The target was ribosome-binding factor A from an unclassified Candidatus Omnitrophota bacterium, a member of a protein family that helps the small ribosomal subunit mature. Its site spanned a stretch of helix, a short strand and the neighbouring loops, and the binder was a nanobody of 116 residues.

Target sequence: MGRIDRVNQEVKKEVSRVIFQELSDPRLSLVTITSVDVSRDLRNAKIKFSVLGEEKQIQAAQNALNSARGLIRKFVGKNVRMRYTPEINFEYDQSLASSARIDQTLQEIDDERQEDHSGNKEE

Starting nanobody: QVQLQESGGGLVQAGGSLRLSCVASGRIDSKWAMVWFRQAPGKERKFVAAIRGGVITLAESVKGRFTISRDNAKNTVHLQMNSLKPEDTAVYYCHSLLQEYLIDYWGKGTQVTVSS

Every structure and every verdict on binding here came from computation, not measurement. Residues are numbered sequentially along each chain, without an antibody numbering scheme. Each variant was built on, and compared with, the best design so far, called the template.

The first change was A33P, in CDR1, where the binder's Ala33 only grazed the target's Leu30 and Leu52. The predicted interaction suffered. No reliable pose emerged, perhaps because proline removes a backbone NH and strains the local fold.

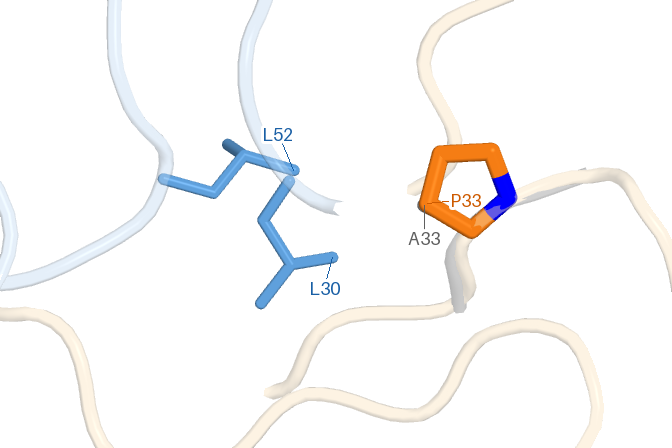
A33P near the target's Leu30 and Leu52, with the old side chain gray, the new one orange and target residues blue. The close-ups each come from a single predicted structure, whose polar contacts are dashed; the discussion ignores those that don't recur across predictions.

In L58F+L97Y, the binder's Leu58 in CDR2 had no lasting target contact, while Leu97 in CDR3 brushed the target's Thr32 and Leu52. The way I see it, this was a loss for predicted binding. The variant could not be placed with confidence. Either aromatic ring may have been too bulky.

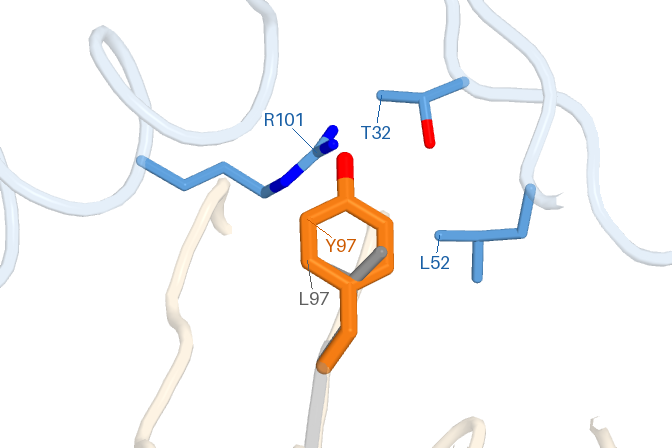
L97Y with the target's Thr32, Leu52 and Arg101.

Q99P replaced a CDR3 glutamine that lay against the target's Phe20 and Leu30 and hydrogen-bonded to the backbone of Ser29, Leu30 and Val31. Predicted affinity diminished relative to the template. The pose became uncertain, plausibly because proline has no side-chain amide to make those bonds.

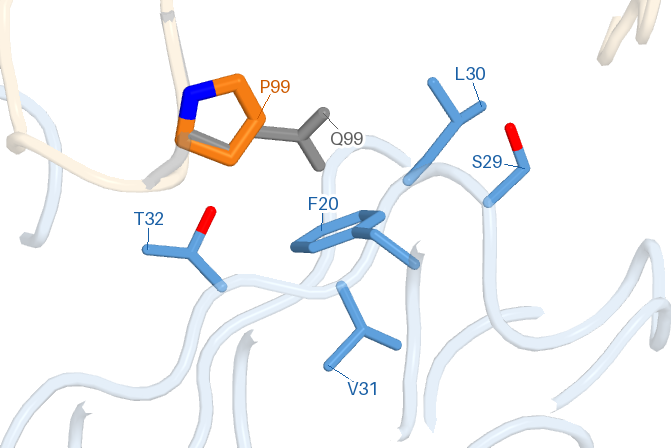
Q99P with the target's Phe20 and Ser29 through Thr32.

R52M altered the binder's Arg52, a CDR2 residue resting on the target's Phe20. Honestly, it looked like a step backward in the model. No dependable complex was found. Methionine is long and flexible like arginine, so the missing charged, hydrogen-bonding tip may have mattered.

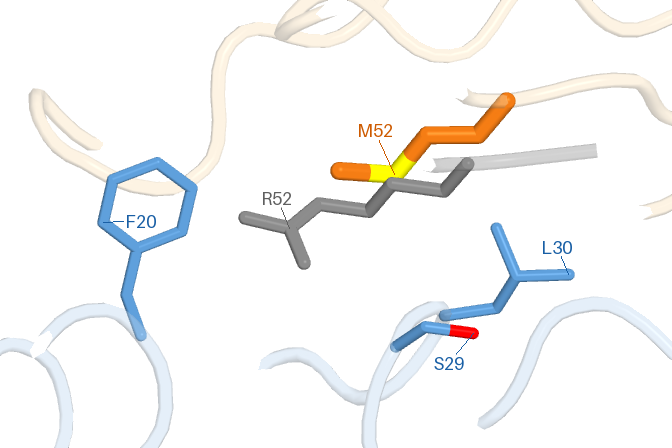
R52M with the target's Phe20, Ser29 and Leu30.

R52K+L97I revisited the binder's Arg52, on the target's Phe20, and Leu97, at the fringe of Thr32 and Leu52. It left the nanobody a roughly equal binder by prediction, and the template stayed. In a shifted pose, Lys52 hydrogen-bonded to the target's Ser29 backbone, while Ile97 made the same faint contacts as leucine. The binder's Gln99 traded its bond to Ser29 for one to Thr32, and Val55 came off the target's Pro26. A long, positive side chain seemed acceptable at position 52.

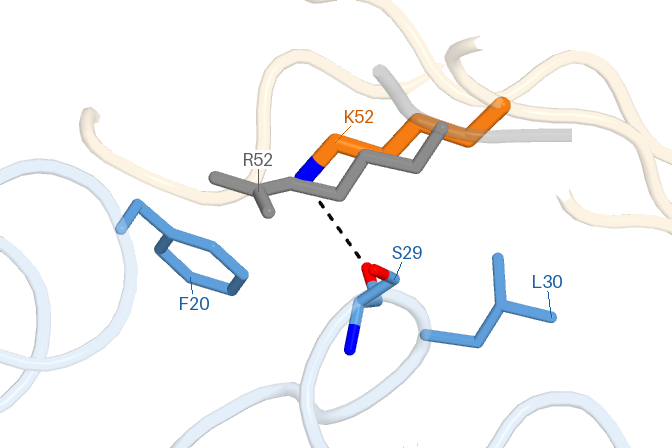
R52K with the target's Phe20, Ser29 and Leu30.

R52P+L102V changed the same arginine on the target's Phe20, together with the CDR3 leucine that sat against Thr32. Predicted affinity stood below that of the template. No trustworthy pose resulted. Proline offers neither arginine's reach nor its charge, although the shorter valine could also have contributed.

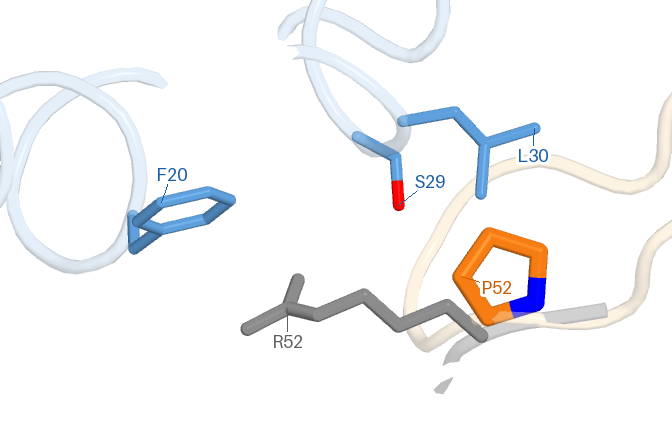
R52P with the target's Phe20, Ser29 and Leu30.

T57V changed the binder's Thr57, in CDR2, which leaned on the target's Gln57. The predicted interaction benefited greatly, and this variant became the template. The pose shifted, with Val57 keeping the contact with Gln57 and also reaching the target's Leu30. Valine is shaped like threonine but has a methyl in place of the hydroxyl, which probably suited the nonpolar leucine.

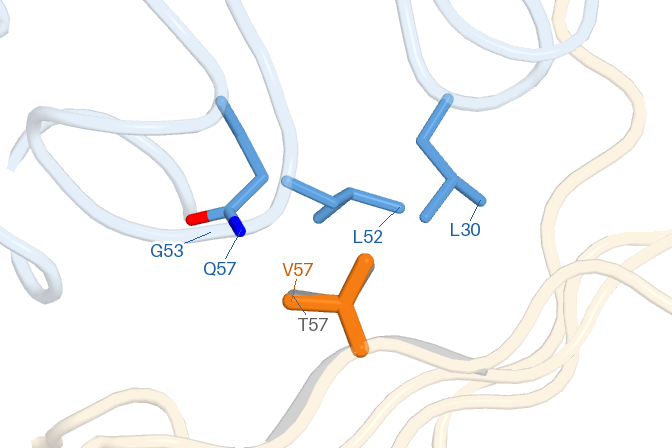
T57V with the target's Leu30, Leu52, Gly53 and Gln57.

On this template, Q99R+D104E changed two CDR3 residues. Gln99 still bonded to the target backbone from Ser29 to Val31, while Asp104 hydrogen-bonded to the target's His117 and lay near the similarly charged Asp110. To my eye, this was a heavy loss for predicted binding. Arg99 touched Phe20 but made none of the backbone bonds, and Glu104 found no stable partner. As the pose moved, the binder's Glu100 also lost its contacts with the target's Arg17 and Gln21. The loss of the glutamine's bonds was a likely cause, though the two changes were not separated.

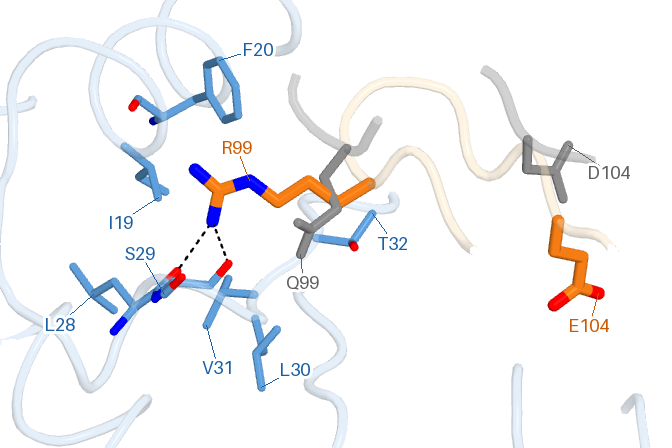
Q99R+D104E with target residues including Phe20 and Ser29 through Thr32.

I103F+Y105D involved two CDR3 residues that had no consistent contact with the target. Predicted affinity fell far below the template's. The complex could not be modelled reliably, and the contacts did not explain why. These residues may have supported the loop's shape.

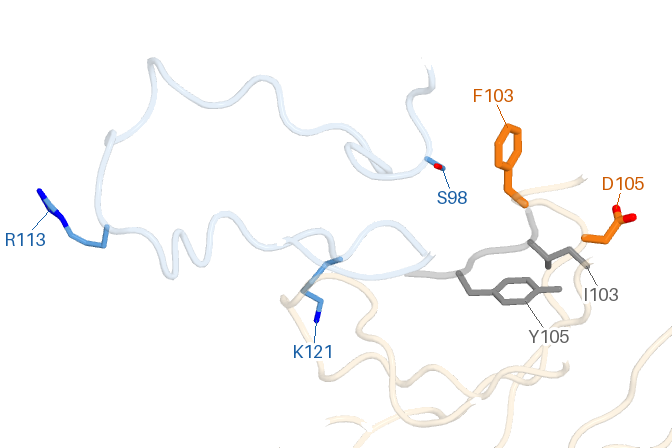
I103F+Y105D with the target's Ser98, Arg113 and Lys121.

Q99G+D104V again replaced the binder's backbone-bonding Gln99 and the Asp104 that bonded to the target's His117. Frankly, it looked like a long step backward in the predictions. No convincing pose was found. Glycine removes the side chain and loosens the loop, so it could have undone both packing and hydrogen bonds, while valine's share remained unknown.

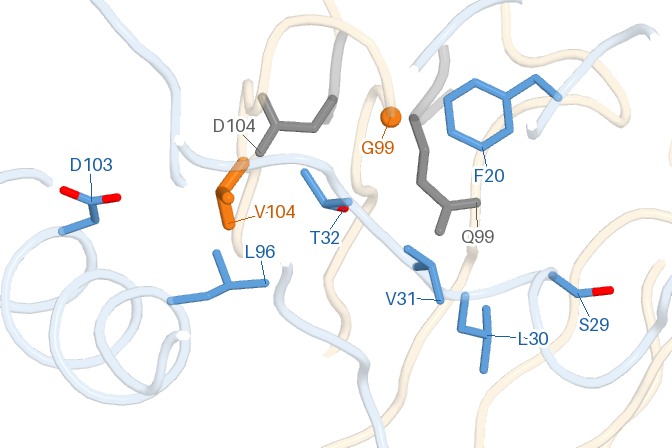
Q99G+D104V with target residues including Phe20, Leu30 and Asp103.

V35M+D104G changed the binder's Val35, a CDR1 residue against the target's Leu52, along with Asp104 beside His117 and Asp110. It left the nanobody a much weaker predicted binder. Its placement was uncertain. Methionine may have crowded Leu52, or glycine may have made CDR3 too flexible.

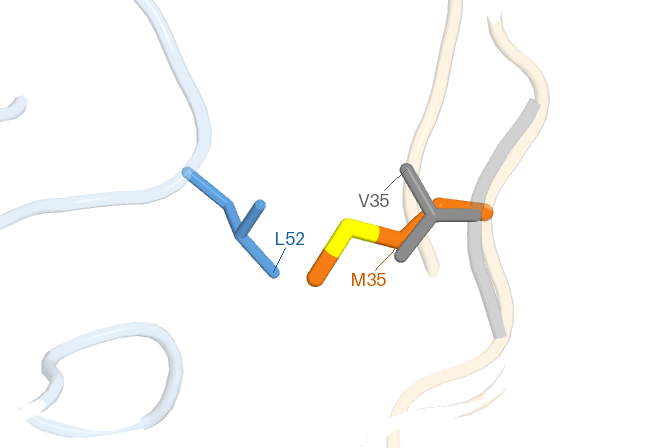
V35M with the target's Leu52.

A33I+Y105D combined changes at the binder's Ala33, lightly touching the target's Leu30 and Leu52, and Tyr105, which had no regular partner. Predicted affinity stood far below that of the template. No secure pose emerged, and either the added bulk at 33 or the charge replacing a ring at 105 could have been responsible.

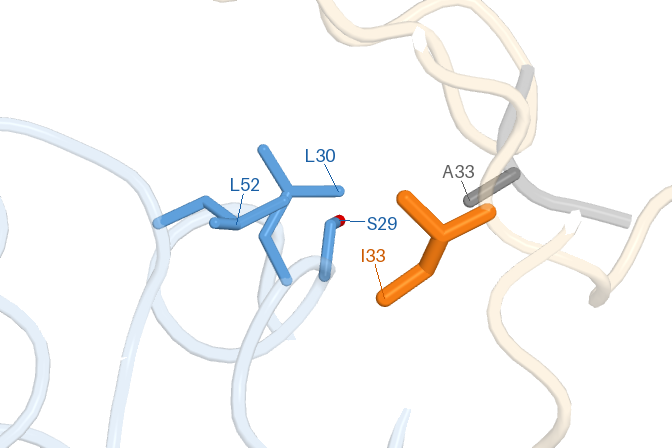
A33I with the target's Ser29, Leu30 and Leu52.

R52N+E100D shortened two side chains. In this template, the binder's Arg52 lay on the target's Phe20 and Leu30 and hydrogen-bonded to Ser29. Glu100, in CDR3, lay along Ser16, Arg17, Phe20 and Gln21, bonding to the last. The predicted interaction suffered badly. The variant had no reliable pose. Aspartate preserved the negative charge and asparagine could still hydrogen-bond, so lost reach at either position was a reasonable explanation.

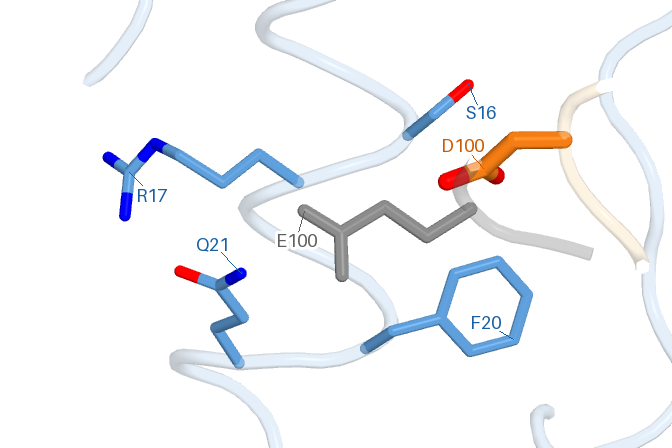
E100D with the target's Ser16, Arg17, Phe20 and Gln21.

Q99P was then made on the Val57 template, removing the glutamine that contacted the target's Phe20 and bonded to the backbone from Ser29 to Val31. As I read it, this was a large loss for predicted binding. This time a pose was obtained, but it had shifted, and Pro99 merely skimmed Val31 and Thr32. The backbone bonds were gone, as was the bond from the binder's Arg52 to Ser29. As a lone change, it gave direct support for Gln99 being an anchor.

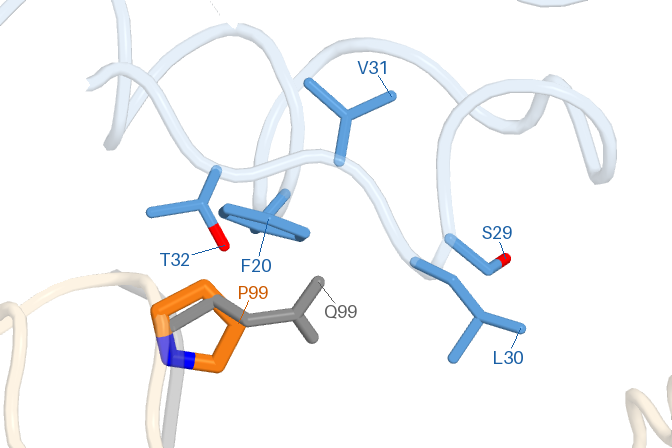
Q99P with the target's Phe20 and Ser29 through Thr32.

V55A+L102I changed the binder's Val55, in CDR2 against the target's Pro26 and Ser29, and Leu102, now only just touching Lys12 and Thr32. Predicted affinity dropped sharply from the template's. Ala55 kept only Ser29, and Ile102 settled on the target's Thr34. In the altered pose, the binder's Arg52 and Gln99 both lost their bonds to Ser29. Either change may have unseated the binder from that loop.

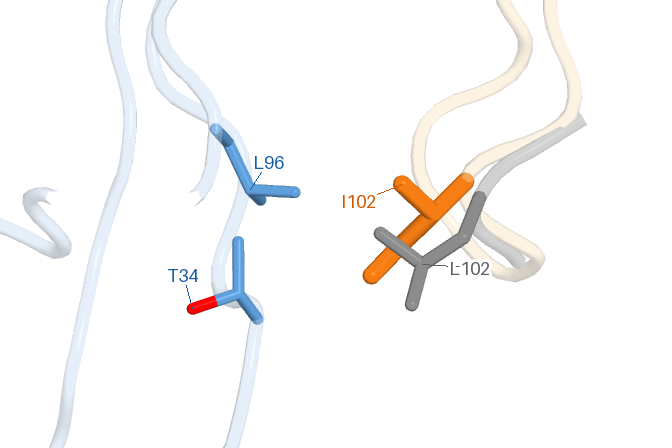
L102I with the target's Thr34 and Leu96.

L97Y+Y105F altered the binder's Leu97, at the edge of the target's Thr32 and Leu52, and Tyr105, which lacked a steady partner. Honestly, the model made it look like a major step backward. No clear pose was found. Both variants containing Tyr97 had fared poorly, suggesting limited room there, but neither tested it alone.

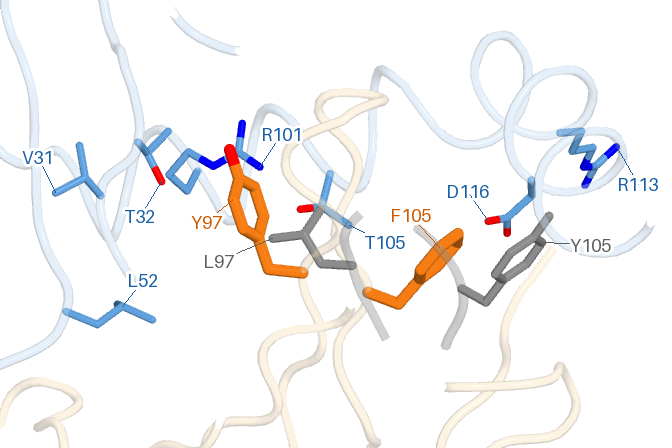
L97Y+Y105F with target residues including Thr32, Leu52 and Arg113.

L102N+D104E changed the binder's Leu102, in faint contact with the target's Lys12 and Thr32, and Asp104, bonded to His117 but close to the negative Asp110. It left the nanobody a stronger predicted binder and became the template. Asn102 hydrogen-bonded to the backbone of the target's Ile33, while Glu104 had no persistent contact. The pose adjusted, bringing the binder's Leu97 onto Leu52 and Gln99 onto Val31 and Thr32. An amide can pair with exposed strand backbone as leucine cannot, and relief of the repulsion with Asp110 may also have helped. Glu104 had appeared in a poor variant too, but neither change here was isolated.

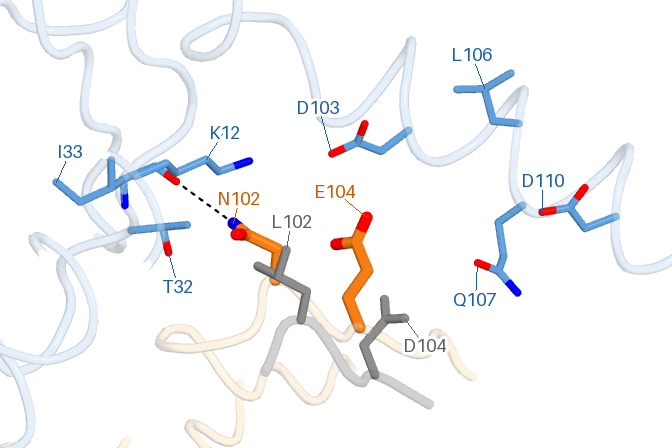
L102N+D104E with target residues including Thr32, Ile33 and Asp110.

A33I was made by itself on the new template, where the binder's Ala33 still just reached the target's Leu30 and Leu52. Predicted affinity stood far below the template's. No credible pose was obtained. Taken with the proline result, this suggested that position 33 needed a small side chain despite its hydrophobic neighbours.

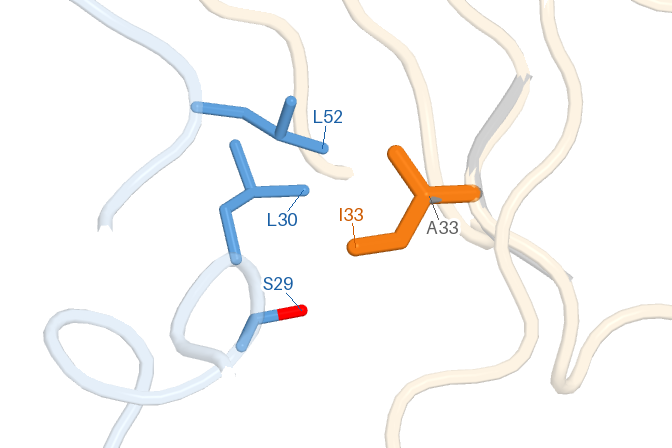
A33I with the target's Ser29, Leu30 and Leu52.

The best design overall carried T57V+L102N+D104E. It was predicted to bind far better than the starting nanobody, and its interface was modelled with confidence.

Final nanobody: QVQLQESGGGLVQAGGSLRLSCVASGRIDSKWAMVWFRQAPGKERKFVAAIRGGVIVLAESVKGRFTISRDNAKNTVHLQMNSLKPEDTAVYYCHSLLQEYNIEYWGKGTQVTVSS

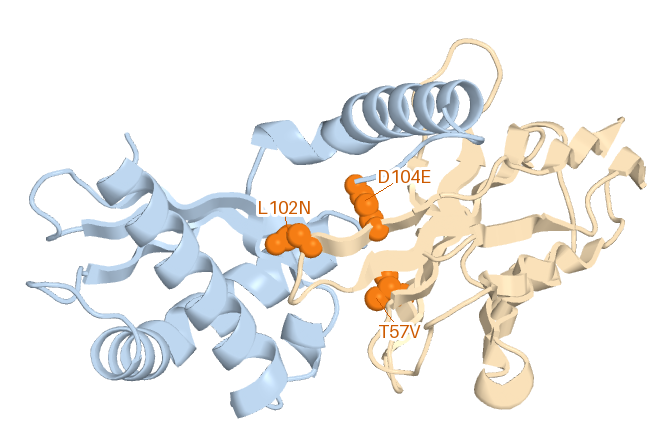
The final complex, with the target pale blue, the binder pale orange and side chains that differ from the start as orange spheres.

For this target, the predictions favored compact nonpolar packing around its Leu30 and Leu52. The binder's Val35, Phe47, Ala50, Val55, Val57 and Leu97 supplied it, with valine clearly preferred to threonine at 57. They also favored amides facing exposed target backbone: above all Gln99 at Ser29 to Val31, and probably Asn102 at Ile33. Around the target's Phe20, the preference appeared to be for long polar side chains, with arginine or perhaps lysine at binder position 52 and glutamate at 100. At the rim, the binder's Glu44 formed a salt bridge with the target's Arg101, though its value was never tested.

The predictions argued against replacing Gln99, putting proline or isoleucine at 33, or placing an uncharged residue at 52. Less firmly, since these changes came in pairs, they discouraged tyrosine at 97, methionine at 35, shorter side chains at 55 and 100, and disturbing Ile103 or Tyr105, even though neither of those two made steady contact with the target.